# Fitting a minibinder to the helices of HmoA

A binder for the bacterial heme-degrading monooxygenase HmoA faced a mixed chemical problem. The target site, mostly helical, set leucines, methionines and prolines among acids and amides. Covering the greasy side chains risked cutting their polar neighbours off from water without offering them another partner.

The design began as a 94-residue minibinder, and each round tested swaps on the incumbent, the best design so far. All structures and binding effects here were computed, not measured.

Target sequence: MIVTVFRSRLKDEGRADYFDLAPQMGALAQTMPGYRSHKVFTAEDGERVVIVEFDDEASQHDWSVNPLHVDAKKQGRANFYAEYSVQVCEVRRESRFKAGGS

Starting binder: SENFSEEEIREAVKKMTPKQILSLLFFVMFAGLKSELLRKILRILMEIIETREDVEEILKEAPKFFNLFSKFSPKSYEKAAKQQLKMFIKRAKQ

Co-folded model of the target and the binder:
């Protein structure tokens, strides 16, 4: 399983346009072969983290070169992000827990 | 270029989710239908969509995907359609 960790901070300007585009990129990611999940986190200091999970490296690669995603990344660099980093990680171990009940 | 049999395409499309169908459909449509392969893929997509149990969900989501694709003018719609189809065909055989 491949996990991408995308960390970012937004510029003050253009936030409304970013929040319109970002959910659409999440919807597009869900169409990719081998997509498992994604989730967006916002830290108390405003840093954003997007975690996206794929079955394998080929699936993650297909996402990384999707032409709409490539264009969205270009728009983000030009208009939305003050800074960002991305890590593409292979999961070596996984453990899961769910508490009892609803 | 890669050639996929009609049966391989049909089997892959039958296993795709509504959103996956729409993504492939709009990559094919926005590529401009200039190649015989793209026209074959479109024909098969339309045939399968008409027979799917979730056709109403596909139709409901279609305007959202059209709006998404209309915001971009990528040069590689055809390449993306072929790549996605190849991956779906591979997974359908597993």
């Amino acid at each position: 399983m491949i996990v991408t960790v995308f960390r970012s901070r937004l510029k003050d300007e253009g936030r409304a346009d970013y929040f319109d585009l970002a959910p659409q990129m999440g919807a597009l990611a869900q169409t990719m072969p081998g997509y498992r999940s994604h989730k967006v986190f916002t830290a108390e200091d405003g840093e954003r983290v997007v975690i996206v999970e794929f079955d394998d490296e080929a699936s993650q690669h297909d996402w990384s070169v999707n032409p709409l995603h490539v264009d969205a990344k270009k728009q983000g660099r030009a208009n939305f992000y003050a800074e960002y980093s991305v890590q593409v990680c292979e999961v070596r171990r996984e453990s899961r827990f769910k508490a009892g009940g609803s | 270029s890669e050639n996929f049999s009609e049966e391989e395409i049909r089997e892959a499309v039958k296993k795709m989710t509504p959103k996956q169908i729409l993504s492939l459909l709009f990559f094919v449509m926005f590529a401009g239908l200039k190649s015989e392969l793209l026209r074959k893929i479109l024909r098969i997509l339309m045939e399968i969509i008409e027979t799917r149990e979730d056709v109403e969900e596909i139709l409901k989501e279609a305007p959202k995907f059209f709006n998404l694709f209309s915001k971009f003018s990528p040069k590689s719609y055809e390449k993306a359609a072929k790549q996605q189809l190849k991956m779906f065909i591979k997974r359908a055989k597993q």

## Round 1: F88S

F88S removed a ring in the binder's fifth helix that rested on target P33. Judged against the incumbent, it conferred no real change in predicted binding. Serine found no lasting partner, and the binder resettled, with its Q20 hydrogen bonding to the backbone of target T31. The ring seemed dispensable, but the swap was not kept.

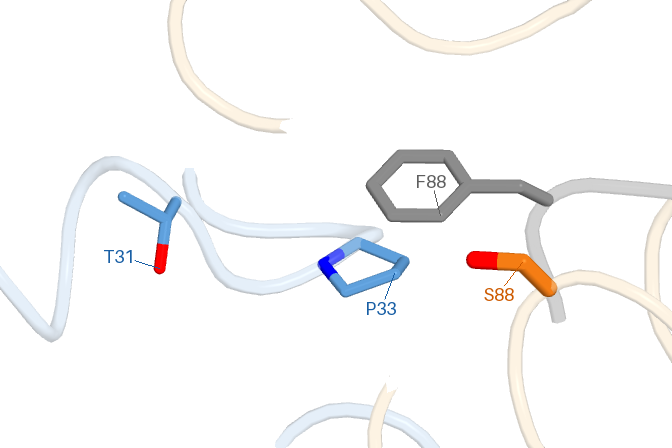
F88S beside target T31 and P33, with the old side chain gray, the new one orange and target residues blue. Dashes in these pictures mark polar contacts in a single prediction; the text counts only contacts that most of the models share.

## Round 2: Q20K

Q20K put a positive charge in the binder's second helix, where glutamine lay against target T31. As a result, predicted affinity fell sharply. The variant could not be placed reliably on the target. Perhaps lysine was a poor substitute for a neutral amide able to both donate and accept hydrogen bonds.

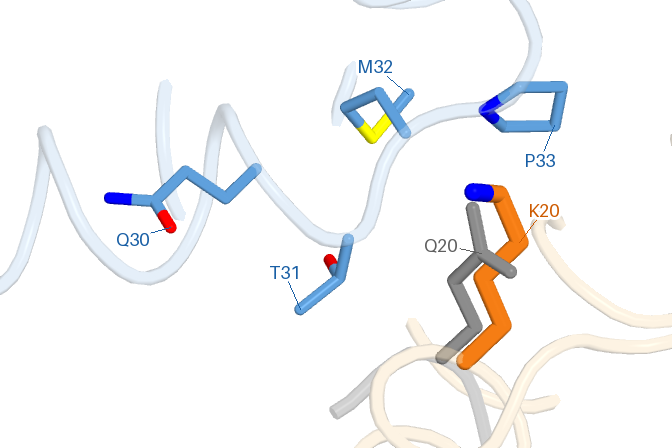
Q20K with target Q30, T31, M32 and P33.

## Round 3: S23M/A80Y

Binder S23 touched and hydrogen bonded to target T31, while binder A80 met target P67. The S23M/A80Y variant looked like a worse binder than the incumbent in the model. Methionine reached target L28 as well as T31 but lost the hydrogen bond. Tyrosine kept P67 and bonded to target N66. The lost bond or the added bulk could have been responsible.

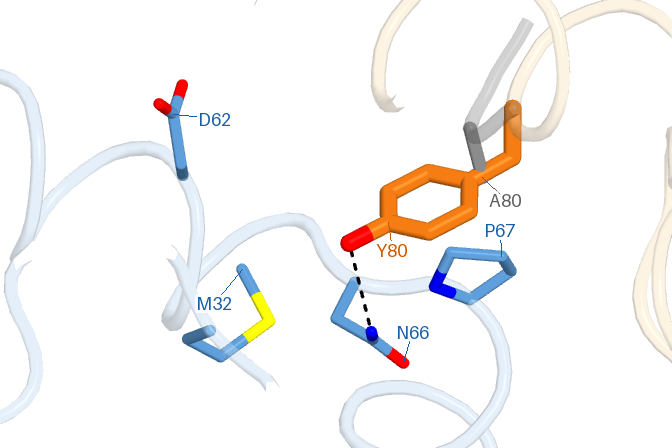
A80Y with target M32, D62, N66 and P67.

## Round 4: Q20F

Q20F set an aromatic ring where the binder's glutamine met target T31. With it, the binder was predicted to hold the target less tightly. No dependable arrangement emerged. Like lysine, phenylalanine lacked the amide, suggesting that this spot needed more than a surface to lean on.

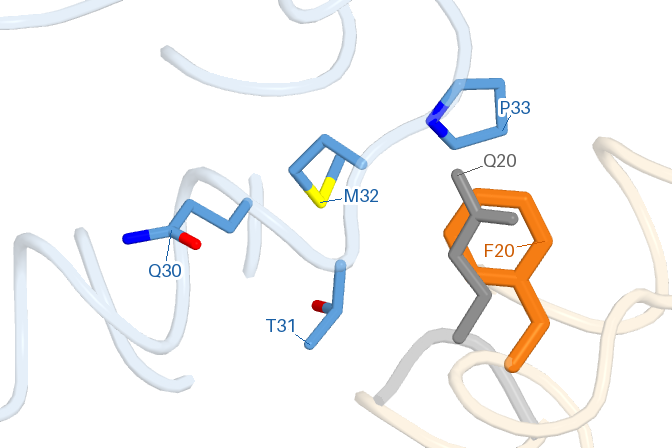
Q20F with target Q30, T31, M32 and P33.

## Round 5: K71N/F88K

K71N/F88K changed a binder loop lysine, salt-bridged to target D20, and the ring on target P33. Judged against the incumbent, the pair left predicted binding about the same. Asparagine hydrogen bonded to target D20 and Q24, while the new lysine made no sustained contact and the binder moved. Neutral hydrogen bonds may have stood in for the salt bridge. Neither swap was retained.

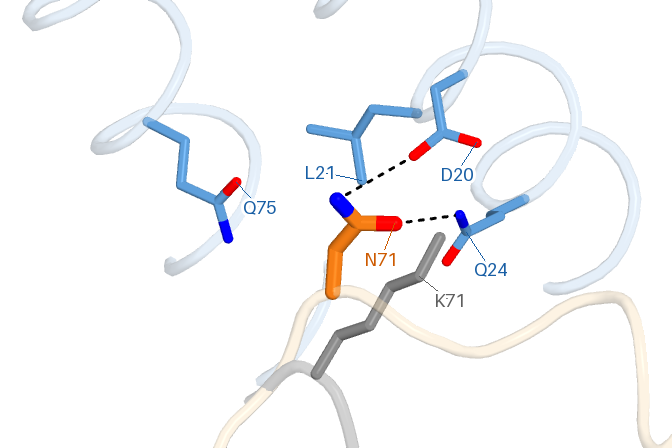
K71N with target D20, L21, Q24 and Q75.

## Round 6: Q20K/S76M

Q20K/S76M altered the binder's glutamine on target T31 and a fifth-helix serine that only grazed target P67. Computed affinity decreased as a result. The complex was too uncertain to interpret. Lysine had already fared badly alone, making it the likelier cause and leaving methionine's role unclear.

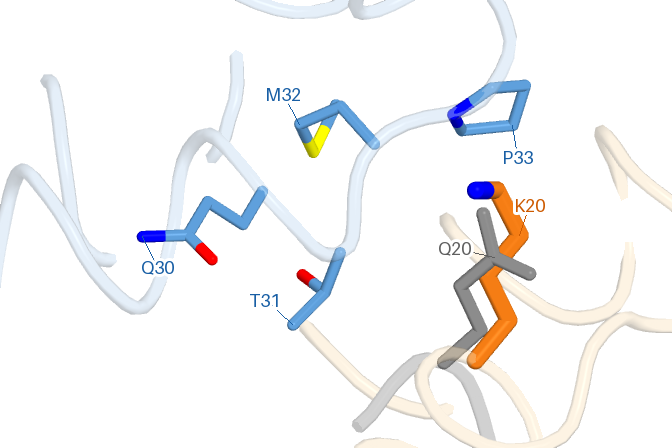
Q20K with target Q30, T31, M32 and P33.

## Round 7: L68D/F72W

Binder L68, in the fourth helix, touched target Q24, L28 and L68. Binder F72 reached from a loop to target L21, M25, L68, D71 and A72. The L68D/F72W variant was predicted to be a far worse binder, with no trustworthy placement. Burying aspartate near leucines could have been costly, though the larger ring might also have contributed.

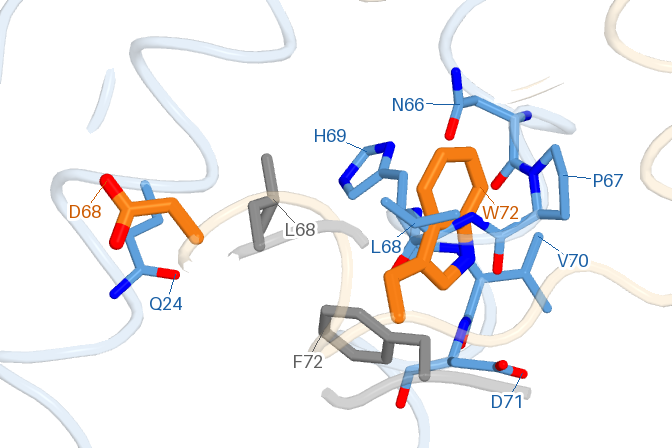
L68D/F72W laid onto the earlier design's pose, with target Q24 and N66 through D71.

## Round 8: Q20E/F88L

Q20E/F88L made the binder's amide at target T31 an acid and shrank its ring at target P33. With both, the modelled binder appeared to bind much less tightly, and its position was unresolved. Since position 88 had tolerated other swaps, suspicion fell on glutamate, which cannot donate a hydrogen bond when charged.

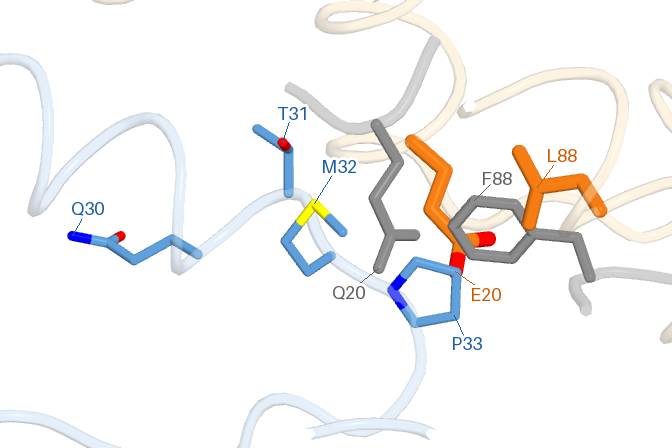
Q20E/F88L with target Q30, T31, M32 and P33.

## Round 9: Q20K/F72L

Q20K/F72L changed the binder's glutamine on target T31 and its ring among target L21, M25 and L68. Judged against the incumbent, the pair greatly diminished predicted binding. No credible complex formed. Q20K alone had done similar damage, so this said little about leucine.

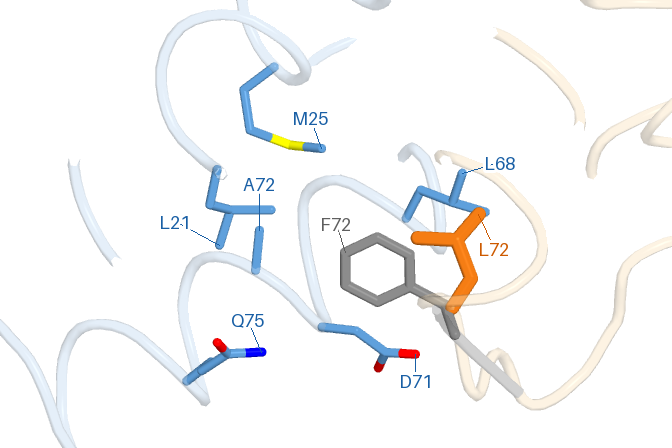
F72L laid onto the earlier design's pose, with target L21, M25, L68, D71, A72 and Q75.

## Round 10: S76T

S76T added a methyl group to the binder serine that skimmed target P67. As a result, predicted affinity rose greatly, and this variant became the incumbent.

Threonine nestled against both target P67 and L68. The binder also resettled: its Q20 bonded to the backbone of target T31, its F27 traded target P67 for L28, and its K79 picked up P67. Similar movements had brought no benefit in rounds 1 and 5, so the likelier explanation was the methyl filling a small nonpolar gap.

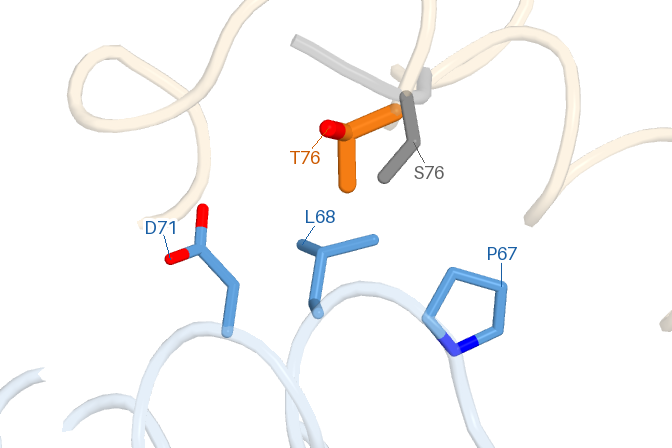
S76T with target P67, L68 and D71, the old binder laid onto the new pose.

## Round 11: F72T

F72T shrank the binder ring that now covered target L21, M25, L68 and D71. The variant looked like a worse binder than the new incumbent in the model. Threonine kept target L68 and hydrogen bonded to D71, but lost L21 and M25. The polar bond apparently could not repay that lost hydrophobic cover.

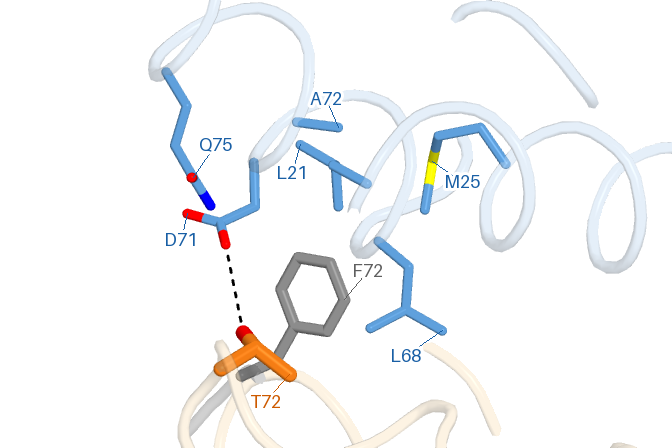
F72T with target L21, M25, L68, D71, A72 and Q75.

## Round 12: A80L

A80L enlarged the binder's alanine against target P67. With it, the binder was predicted to bind far less tightly, and it had no well-defined position. A branched side chain may have crowded the close approach of the fifth helix. Tyrosine had found room here in round 3, though that variant also lost ground.

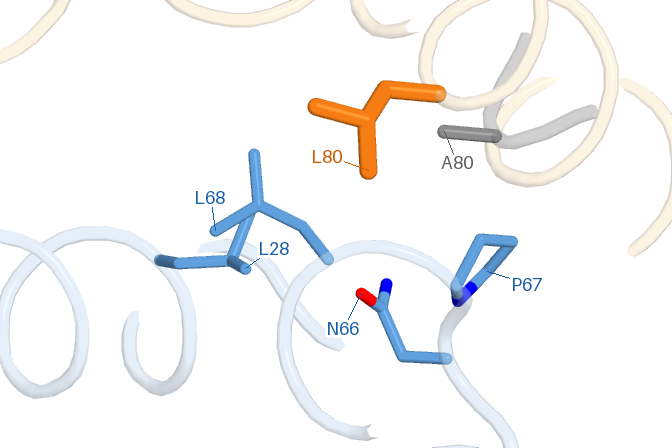
A80L with target L28, N66, P67 and L68.

## Round 13: L68S/F69I

Binder L68 now touched target Q24 and A27, while binder F69 had no consistent partner. Judged against the incumbent, L68S/F69I made little difference to predicted binding, and it was set aside. Serine lost the leucine's contacts, and isoleucine only brushed target Q24. Both positions seemed peripheral, although new contacts from binder K71 and A80 may have compensated.

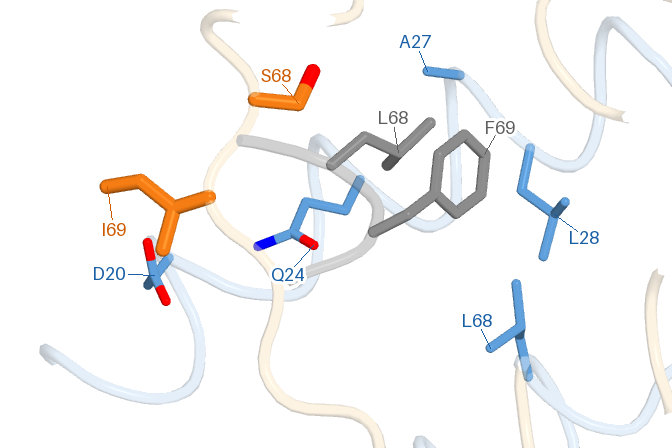
L68S/F69I with target D20, Q24, A27, L28 and L68.

## Round 14: L68I

L68I moved the branch point of the binder side chain facing target Q24 and A27. Computed affinity held, and the incumbent stayed. Isoleucine kept Q24 and let go of A27, again suggesting that an exact fit mattered little here.

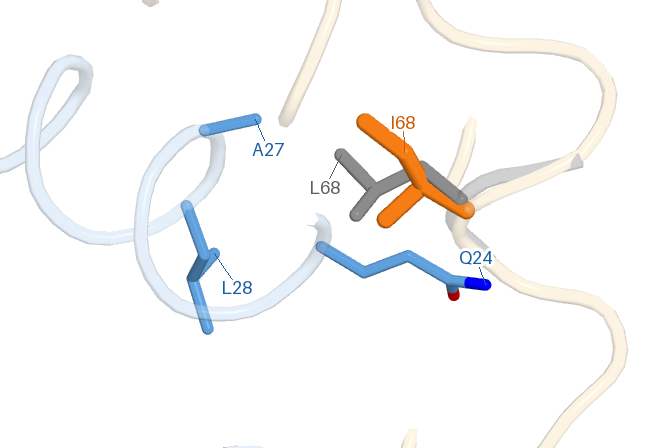
L68I with target Q24, A27 and L28.

## Round 15: F72W/R91I

F72W/R91I enlarged the binder ring over target L21, M25, L68 and D71 and replaced an arginine touching target P33. The modelled variant looked neither better nor worse, and was not adopted. Tryptophan preserved the ring's contacts and added a hydrogen bond to D71, while isoleucine still met P33. Opposing effects could have cancelled, but this tolerance cast more suspicion on the aspartate in round 7.

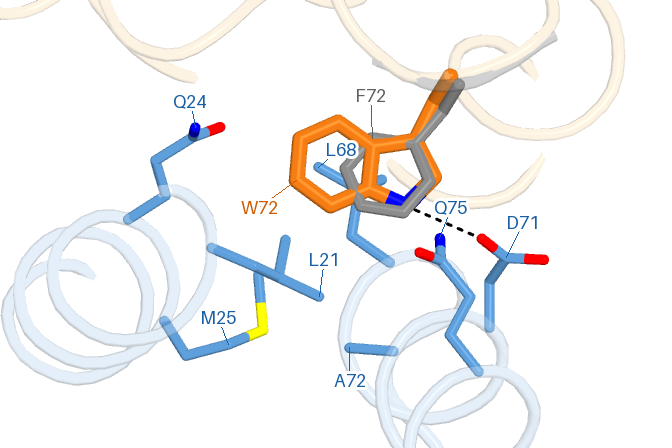
F72W with target L21, Q24, M25, L68, D71, A72 and Q75.

## Round 16: F72Y

F72Y added a hydroxyl to the same binder ring, which lay over target L21, M25, L68 and D71. With it, the binder was expected to bind less tightly. Tyrosine hydrogen bonded to the backbone of target L68 and still touched D71, but left L21 and M25. Threonine had lost those same partners while tryptophan kept them, implying that they mattered more than a new polar bond.

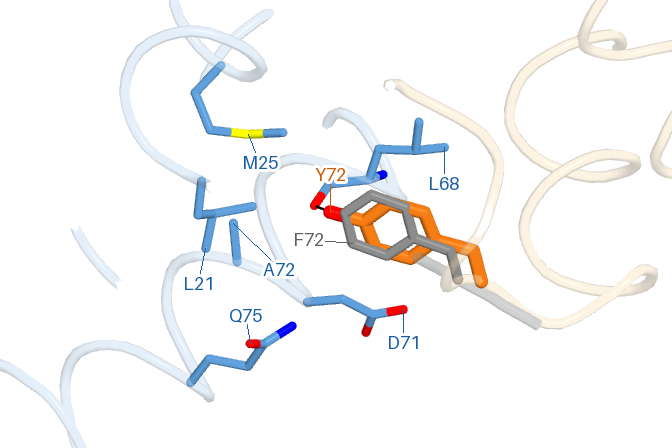
F72Y with target L21, M25, L68, D71, A72 and Q75.

## Round 17: F65W/M87I

Binder F65, in the fourth helix, rested on target T31, and binder M87, in the fifth, touched target M32, P33 and D62. Judged against the incumbent, F65W/M87I improved predicted binding, and both swaps were kept.

Tryptophan stayed on T31, isoleucine held P33 and D62 without M32, and binder A80 reached target L68. These contacts did not clearly explain the gain. A broader ring or a less flexible side chain might have helped, but neither swap was tested alone.

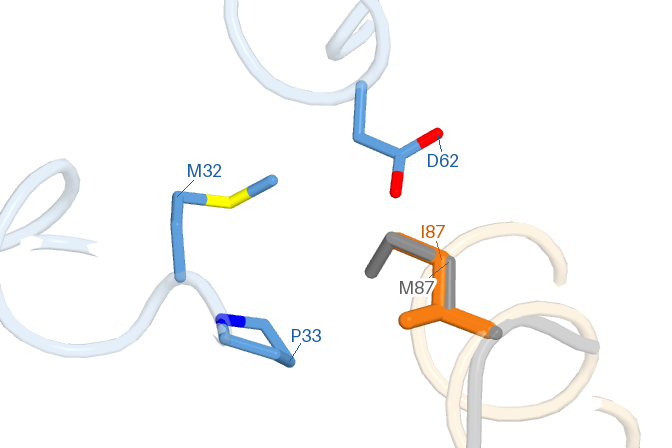
M87I with target M32, P33 and D62.

## The final design

The best design carried F65W/S76T/M87I. It was predicted to bind far better than the start, with a confidently modelled interface.

Final binder: SENFSEEEIREAVKKMTPKQILSLLFFVMFAGLKSELLRKILRILMEIIETREDVEEILKEAPKWFNLFSKFSPKTYEKAAKQQLKIFIKRAKQ

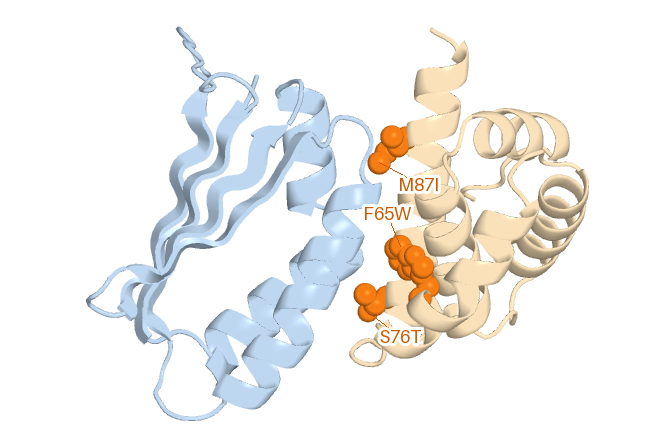
The whole final complex, with the target pale blue, the binder pale orange and side chains that differ from the start as orange spheres.

## What HmoA wanted from a binder

The predictions favored a close, compact fit at target P67 and L68, with threonine at binder position 76 and alanine at 80. At binder 72 they favored a ring that reached target L21 and M25: phenylalanine, or possibly tryptophan. At target T31 they favored binder Q20, whose neutral amide bonded to the backbone in the final model. Tryptophan at binder 65 and isoleucine at 87, facing target T31 and P33, earned support only as a pair.

Binder positions 68, 69, 71, 88 and 91 looked more forgiving, though mostly on the evidence of paired swaps. The predictions argued against charge or an aromatic ring at binder 20, leucine at 80 and, less certainly, aspartate at 68. They also disfavored giving up hydrophobic cover at binder 72 in exchange for a hydrogen bond.